# Reading an antibody interface on a bacterial phosphoribosyl transferase domain protein

The target is a bacterial phosphoribosyl transferase domain protein, possibly just one domain of it. The site combines hydrophobic side chains from strands and helices with charged helical surfaces and neighbouring loops.

Target sequence: MVSRGGRPDLAGDALRDVHTPTLLIVGGRDELVLELNRQAQAAIPAVCELAVVPGATHLFEEPGTLERAATLARDWFLEHLVNRP

The binder is an antibody Fv, with heavy (HC) and light (LC) chains each numbered sequentially. Binder residues carry a chain label, and all others belong to the target.

Starting design: VH: QVQLQQSGPELVRPGVSVKISCKGSGYTLISGSMHWVKQSHAESLEWIGVISRNGAFINYNQKFKDKATMTVDISSSTAYLELARLTSEDSAIYYCAREKGFSPWLAYWGQGTLVTVSS VL: DIVMTQTPKFLLVSAGDKVTITCKASQSIFRSVTWYQQKPGQSPKLLIYYASRRHTGVPDRFTGSGYGTDFTFTISTVQAEDLAVYFCQQVFEYPFTFGGGTKVEIK

Computed backbone of the complex, before any changes:
């Protein structure tokens, strides 16, 4: 599972039921969303990584930031899909 | 155990190019990008840039954009830094360093490659 | 580019002393600062990331704190093996930039 600039914290207690490896991608300039994603990361029992994209705001419109997010997502899927039976 | 092994020291004359290698081993689950760092003296570290595992993402410090070229060879788990048209200002120790997971914290460092440009 | 102003440049201390090093960023970087230790003849070693999080295997005497522009790195009870140069680095936006380093010597 991959989230970009999301609000996984809104799932509340349902985060305890996330058992799929999860990548949370957040822009480094998106301070409030970053803090909320760190709280969500702590609540997810599965493997959960937080990737911070330098220079990116919430919409990832800055040069190169969307490309970086896409590369992170692709690398995450390749790493976790290869390990599935 | 993650290890980064760099190529050996280079002593060269001005005007030539050098290519430094950084071979990774001991990891199969680390997806982090490779960074390159220049150390001109004990209290001077400069970030050169970052290259993703497969080379699809590259960002250079503009200071080094015309000096340095980063490449990767996925099949050999080796990253490369090429330094062009060397001058005495390029004499330094060059490090490769790998991210911790998917974040820009540099957890794994090569041993450094000394480049000396003699006049 | 974000300038990281690191102070002091040099510390001479006795074993058991508290060491405090500061970095000031030229703009807010939230918590996007890392701290490295470089012992003589060695590569840099990650100690602290995200301002206050200790890397695996780093002893408890090494701590970091701060938010925004002002960051502090502390060695609570310095030991002889802590002789090194210490660097902060911002990882908030490209290009990443380092502080000027603090040489810590133990007498």
């Amino acid at each position: 599972m991959v989230s970009r600039g999301g609000r996984p914290d809104l799932a509340g207690d349902a985060l305890r039921d996330v058992h799929t490896p999860t990548l949370l991608i957040v822009g480094g300039r998106d301070e409030l969303v970053l803090e909320l994603n760190r709280q969500a990361q702590a609540a997810i029992p599965a493997v959960c990584e937080l990737a911070v994209v330098p220079g990116a705001t919430h919409l990832f419109e800055e040069p190169g930031t969307l490309e970086r997010a896409a590369t992170l997502a692709r690398d995450w899927f390749l790493e976790h899909l290869v390990n599935r039976p | 155990q993650v290890q980064l092994q760099q190529s050996g020291p280079e002593l060269v004359r001005p005007g030539v190019s050098v290519k430094i290698s950084c071979k990774g081993s001991g990891y199969t689950l680390i997806s982090g990008s490779m960074h390159w760092v220049k150390q001109s003296h004990a209290e001077s570290l400069e970030w050169i840039g970052v290259i993703s595992r497969n080379g699809a993402f590259i960002n250079y410090n503009q200071k080094f954009k015309d000096k340095a070229t980063m490449t990767v060879d996925i099949s050999s788990s080796t990253a490369y830094l090429e330094l062009a048209r060397l001058t005495s200002e390029d004499s330094a120790i060059y490090y490769c360093a790998r991210e911790k997971g998917f974040s820009p914290w540099l957890a794994y460092w090569g041993q450094g490659t000394l480049v000396t440009v003699s006049s | 580019d974000i300038v990281m102003t690191q102070t002091p440049k040099f510390l001479l201390v006795s074993a058991g002393d508290k060491v405090t090093i500061t970095c000031k960023a030229s703009q807010s970087i939230f918590r996007s600062v890392t701290w490295y230790q470089q012992k003589p003849g060695q590569s840099p070693k990650l100690l602290i990331y995200y301002a206050s999080r200790r890397h695996t295997g780093v002893p408890d005497r090494f701590t970091g704190s701060g938010y925004g522009t002002d960051f502090t790195f502390t060695i609570s009870t310095v030991q002889a093996e802590d002789l090194a140069v210490y660097f902060c680095q911002q990882v908030f936006e490209y290009p990443f930039t380092f502080g000027g380093g603090t040489k810590v010597e133990i007498k």

All structures and outcomes here are computed predictions, with nothing measured. Each mutant is compared with the reference, the best design so far, beginning with the starting design.

## 1. HC Asn54→Asp

Is binding gained or reduced with HC Asn54→Asp? Gained, the prediction says. The asparagine, in CDR-H2, only brushes the target's Arg74 and Asp75. Aspartate has nearly the same shape but carries a negative charge, and it forms a salt bridge with Arg74. That attraction apparently outweighs the like charge of nearby Asp75, against which HC Phe102 now packs. This mutant becomes the reference.

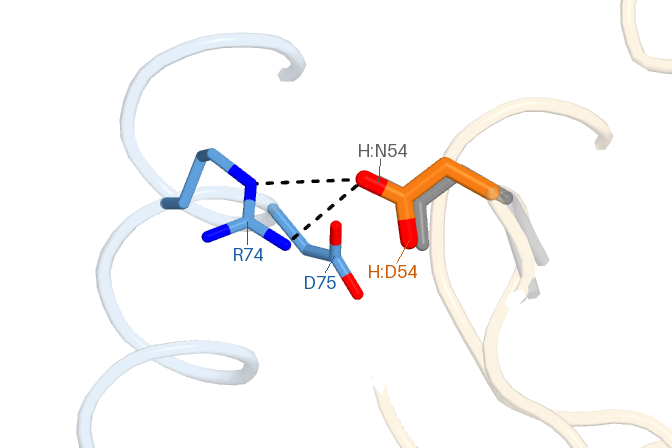
HC Asn54→Asp beside Arg74 and Asp75, with the old side chain gray, the new one orange and target residues blue. Here and below, any dashes link polar atoms that lie close in one sampled model; only those that persist from model to model count as bonds in the text.

## 2. HC Arg53→Gln and LC Arg31→Trp

Does combining HC Arg53→Gln with LC Arg31→Trp strengthen the hold on the target? No, predicted binding gets weaker. HC Arg53 forms a salt bridge with Asp75, and LC Arg31 with Glu35. The glutamine finds no lasting contact, while the tryptophan merely grazes Glu31 and Glu35. Leaving these acids without their partners probably explains the loss, though we cannot divide the blame. Both arginines stay.

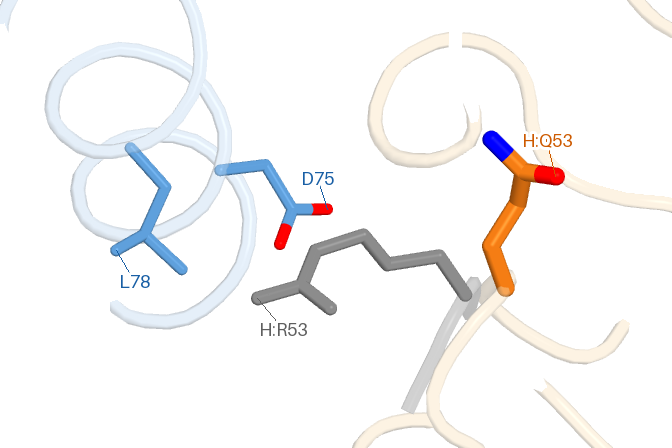
HC Arg53→Gln, shown with the target's Asp75 and Leu78.

## 3. HC Ile30→His

Suppose someone swaps in HC Ile30→His: is that an upgrade? No, it is predicted to be more of a wash. The isoleucine, in CDR-H1, has no consistent contact with the target, and histidine only just reaches Glu79. A polar ring near an acid seems to add little without a firm interaction, so the reference stands.

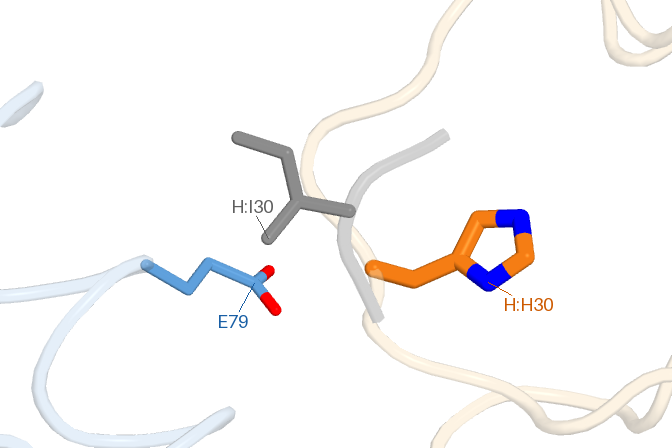
HC Ile30→His near Glu79, with the old binder laid onto the new pose.

## 4. HC Ser52→Gly and LC Val91→Gly

Would ordering HC Ser52→Gly with LC Val91→Gly give us a better binder? No, an equivalent one by prediction. The serine's faint contact with Arg68 and Thr71 disappears, while LC position 91 skims Pro54 either way. HC Phe102 trades its packing on Asp75 for a backbone hydrogen bond with Val52. Neither removed side chain appears to bear much load, and neither change is kept.

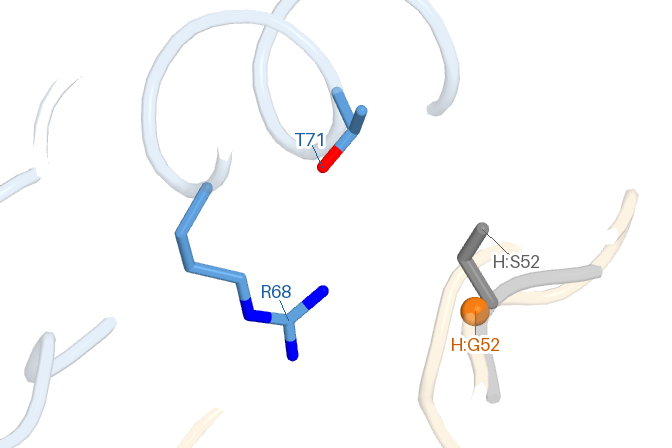
HC Ser52→Gly, shown with the target's Arg68 and Thr71.

## 5. HC/LC interface with the target loop: LC Phe96→Leu

Would LC Phe96→Leu hurt the grip? No, modelled binding holds steady. Both side chains pack on Pro54 from CDR-L3, suggesting that this contact needs a hydrophobic partner but can do without an aromatic ring. Extra contacts appear, including HC Pro104 on Pro54 and a hydrogen bond from HC Ser103 to the Val52 backbone, without a net benefit. The phenylalanine stays.

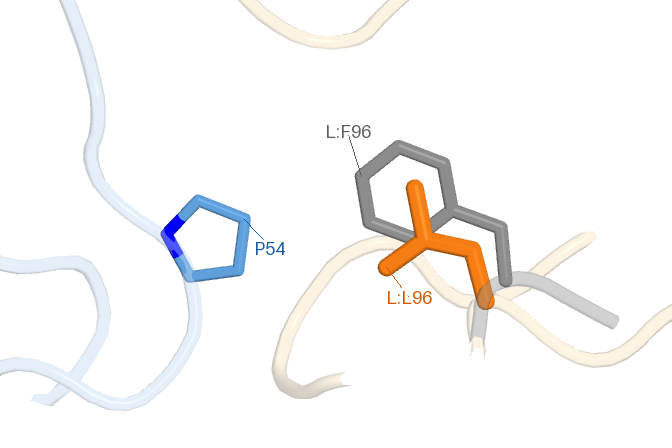
LC Phe96→Leu beside the target's Pro54.

## 6. HC Arg53→Ser and LC Tyr94→Ala

Do HC Arg53→Ser and LC Tyr94→Ala improve binding? No, they make predicted binding far worse. In the reference, the arginine pairs with Asp75 and the tyrosine rests on Pro54. The mutant cannot be placed reliably on the target, so we have no new contacts to interpret. Cutting back side chains at separate anchor points plausibly undermines the fit, but neither change is tested alone. Both are dropped.

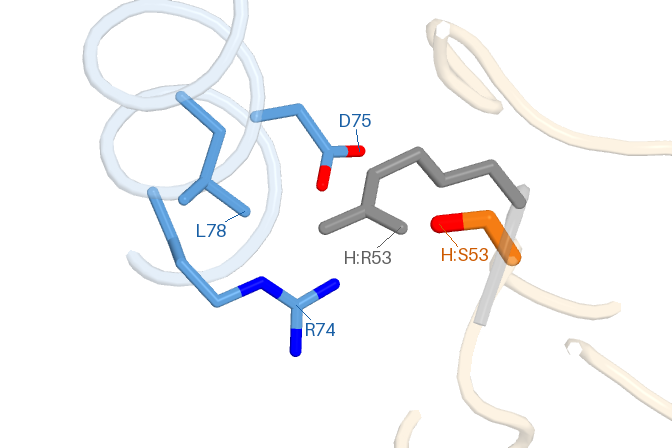
HC Arg53→Ser, shown with the target's Arg74, Asp75 and Leu78.

## 7. HC Ile30→Val

Is binding gained or reduced with HC Ile30→Val? Neither, as it is predicted to be essentially unchanged. Valine is a carbon shorter than isoleucine, and neither engages the target consistently in this pose. There is presumably little to lose by trimming here, and the reference remains.

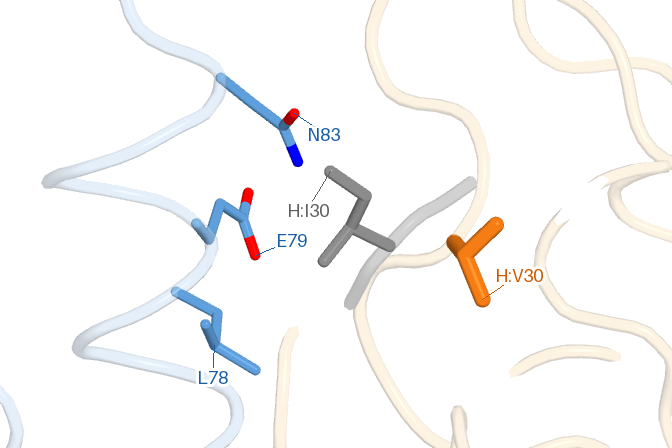
HC Ile30→Val, shown with the target's Leu78, Glu79 and Asn83.

## 8. HC Ile30→Leu and LC Phe96→Lys

Does HC Ile30→Leu together with LC Phe96→Lys strengthen the hold? No, computed binding weakens. Leucine gains only a glancing contact with Glu79. Lysine loses most of the phenylalanine's packing on Pro54, and HC Ser103 loses its hydrogen bond to the Leu50 backbone.

Since HC position 30 has tolerated other residues, the lysine is the likelier culprit: a charged, flexible chain is a poor match for proline's nonpolar ring. The paired changes leave that unproven, and neither is kept.

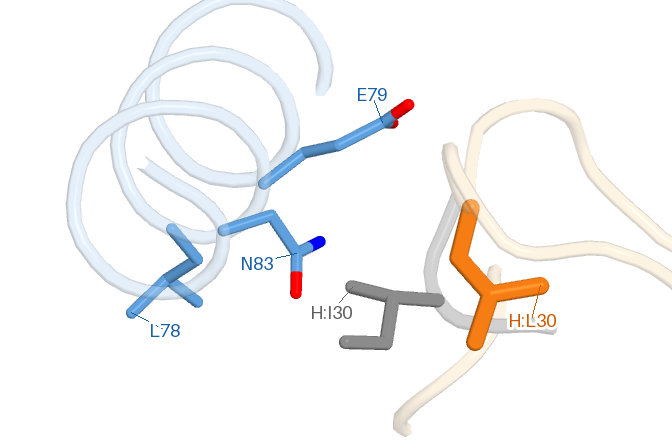
HC Ile30→Leu, shown with the target's Leu78, Glu79 and Asn83.

## 9. HC Ser103→Glu

Suppose we swap in HC Ser103→Glu: does binding get an upgrade? No, the prediction is about level. This CDR-H3 serine hydrogen-bonds to the Leu50 backbone, whereas the longer glutamate forms a salt bridge with Arg38 and packs on Val52. HC Phe102 also loses its packing on Asp75. The gains and losses seem to cancel, so even a new salt bridge need not pay. The serine stays.

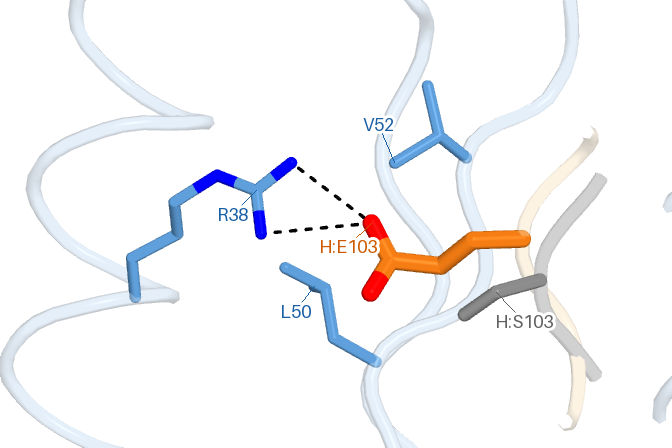
HC Ser103→Glu among the target's Arg38, Leu50 and Val52.

## 10. HC Phe102→Tyr

Would ordering HC Phe102→Tyr give us a better binder? Yes, a better one is predicted. The phenylalanine, in CDR-H3, packs on Leu23, Glu49, Leu72, Asp75 and Trp76. Tyrosine keeps all of this except Leu72, and adds hydrogen bonds to Glu79 and the backbone of Asp75 and Trp76. HC Ile30 also settles against Glu79.

The likely lesson is that this hydrophobic patch has a polar edge, which a hydroxyl can use while the ring stays packed. This mutant is the new reference.

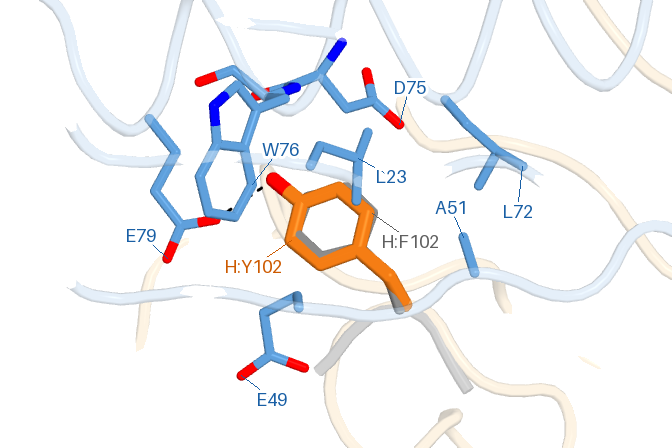
HC Phe102→Tyr among the target's Leu23, Glu49, Ala51, Leu72, Asp75, Trp76 and Glu79.

## 11. HC Leu29→Ser

Would HC Leu29→Ser hurt the grip? No, it is predicted to improve it. The leucine has no stable contact with the target, but serine hydrogen-bonds to Glu79. HC Ser31 now packs on and hydrogen-bonds to Asp75, and HC Tyr102 picks up Leu72, although HC Phe57 lets go of Thr71. A small polar residue seems to let CDR-H1 sit better against the acidic helix. We carry this mutant forward as the reference.

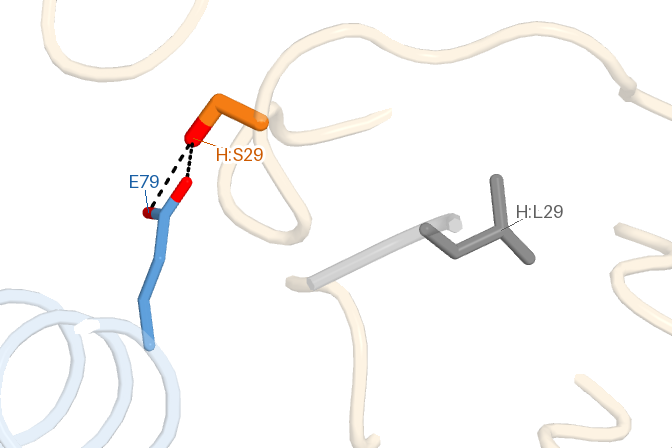
HC Leu29→Ser near Glu79, with the old binder laid onto the new pose.

## 12. HC Ala56→Gln

Does HC Ala56→Gln improve binding? No, it is roughly neutral in the prediction. Alanine and glutamine both make only slight contact with Thr71 and Arg74 from CDR-H2. The longer side chain could form hydrogen bonds but apparently finds no partner, so the alanine stays.

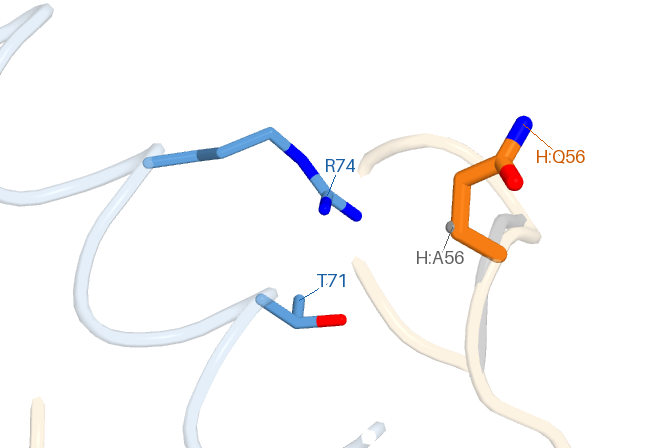
HC Ala56→Gln near the target's Thr71 and Arg74.

## 13. LC Phe30→Leu

Is binding gained or reduced with LC Phe30→Leu? Neither, according to the prediction. The phenylalanine, in CDR-L1, lies against Arg29 and Glu31, while leucine keeps only Glu31. The ring's contact with Arg29 therefore seems to contribute little. The reference is unchanged.

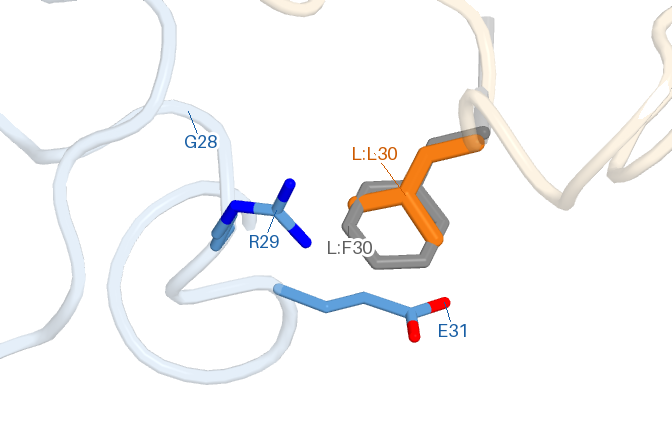
LC Phe30→Leu beside the target's Gly28, Arg29 and Glu31.

## 14. HC Ser29→Lys and HC Asp54→Phe

Do HC Ser29→Lys and HC Asp54→Phe strengthen the hold? No, predicted binding gets much weaker. The serine's hydrogen bond to Glu79 goes, and lysine finds no steady partner despite its positive charge. The aspartate, only lightly touching Thr71 and Arg74 in this reference, gives way to a ring packed on Asp75 and Leu78. HC Ile30 loses its packing on Asp75, Leu78 and Glu79.

New contacts, including a salt bridge from HC Arg53 to Glu79, do not compensate. The bulkier residues may unseat CDR-H1, but their effects cannot be separated. Both are dropped.

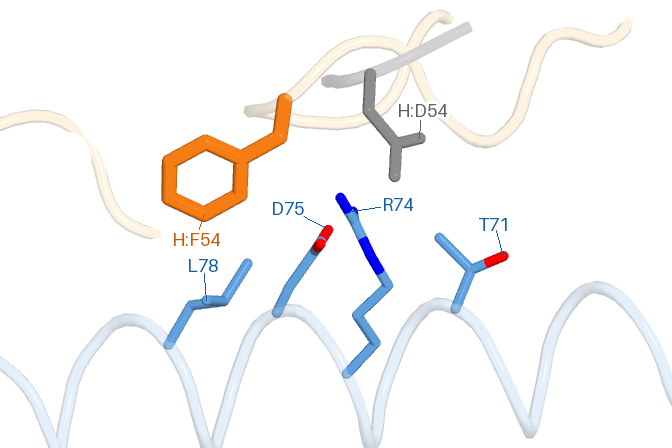
HC Asp54→Phe among the target's Thr71, Arg74, Asp75 and Leu78.

## 15. HC Ser33→Ala and LC Val91→Ile

Suppose someone swaps in HC Ser33→Ala and LC Val91→Ile: is that an upgrade? Yes, a predicted upgrade. Alanine gives up the serine's hydrogen bond to Arg68 and only brushes that residue, while isoleucine skims Pro54 just as valine does. HC Ile30 loses its packing on Asp75, and HC Asp54 sits close to that like charge. These contacts do not explain the gain, and neither change can claim it alone. Both are kept.

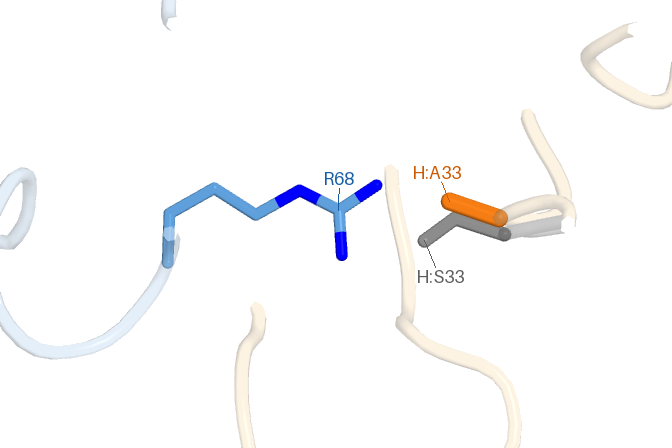
HC Ser33→Ala beside the target's Arg68.

## What does this target want from a binder?

That last mutant is the best overall, combining HC Leu29→Ser, HC Ser33→Ala, HC Asn54→Asp, HC Phe102→Tyr and LC Val91→Ile. Its interface is modelled with confidence, and its predicted binding is far better than the starting design's.

Final design: VH: QVQLQQSGPELVRPGVSVKISCKGSGYTSISGAMHWVKQSHAESLEWIGVISRDGAFINYNQKFKDKATMTVDISSSTAYLELARLTSEDSAIYYCAREKGYSPWLAYWGQGTLVTVSS VL: DIVMTQTPKFLLVSAGDKVTITCKASQSIFRSVTWYQQKPGQSPKLLIYYASRRHTGVPDRFTGSGYGTDFTFTISTVQAEDLAVYFCQQIFEYPFTFGGGTKVEIK

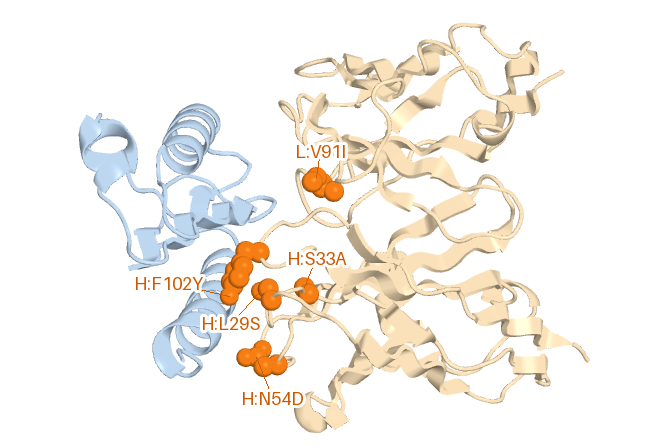
The final complex, with the target pale blue, the binder pale orange and side chains that differ from the start as orange spheres.

The predictions favor tyrosine at HC 102, with its ring on Leu23, Leu72 and Trp76 and its hydroxyl among polar partners. They favor small hydrogen-bonding residues facing the acidic helix, as HC Ser29 meets Glu79 and HC Ser31 meets Asp75. The best model also matches charges: HC Arg53 with Asp75, HC Asp54 with Arg74, HC Glu99 with Arg68, LC Arg31 with Glu35 and LC Glu93 with Arg29, though most of these pairs are not tested singly. Pro54 appears to want hydrophobic cover, from LC Tyr94 and either phenylalanine or leucine at LC 96.

HC 30, HC 56 and LC 30 tolerate the substitutions tried. What the predictions discourage, always on the evidence of paired changes, is removing the arginines that meet Asp75 and Glu35, stripping or charging the cover on Pro54, and placing bulky side chains at HC 29 and HC 54.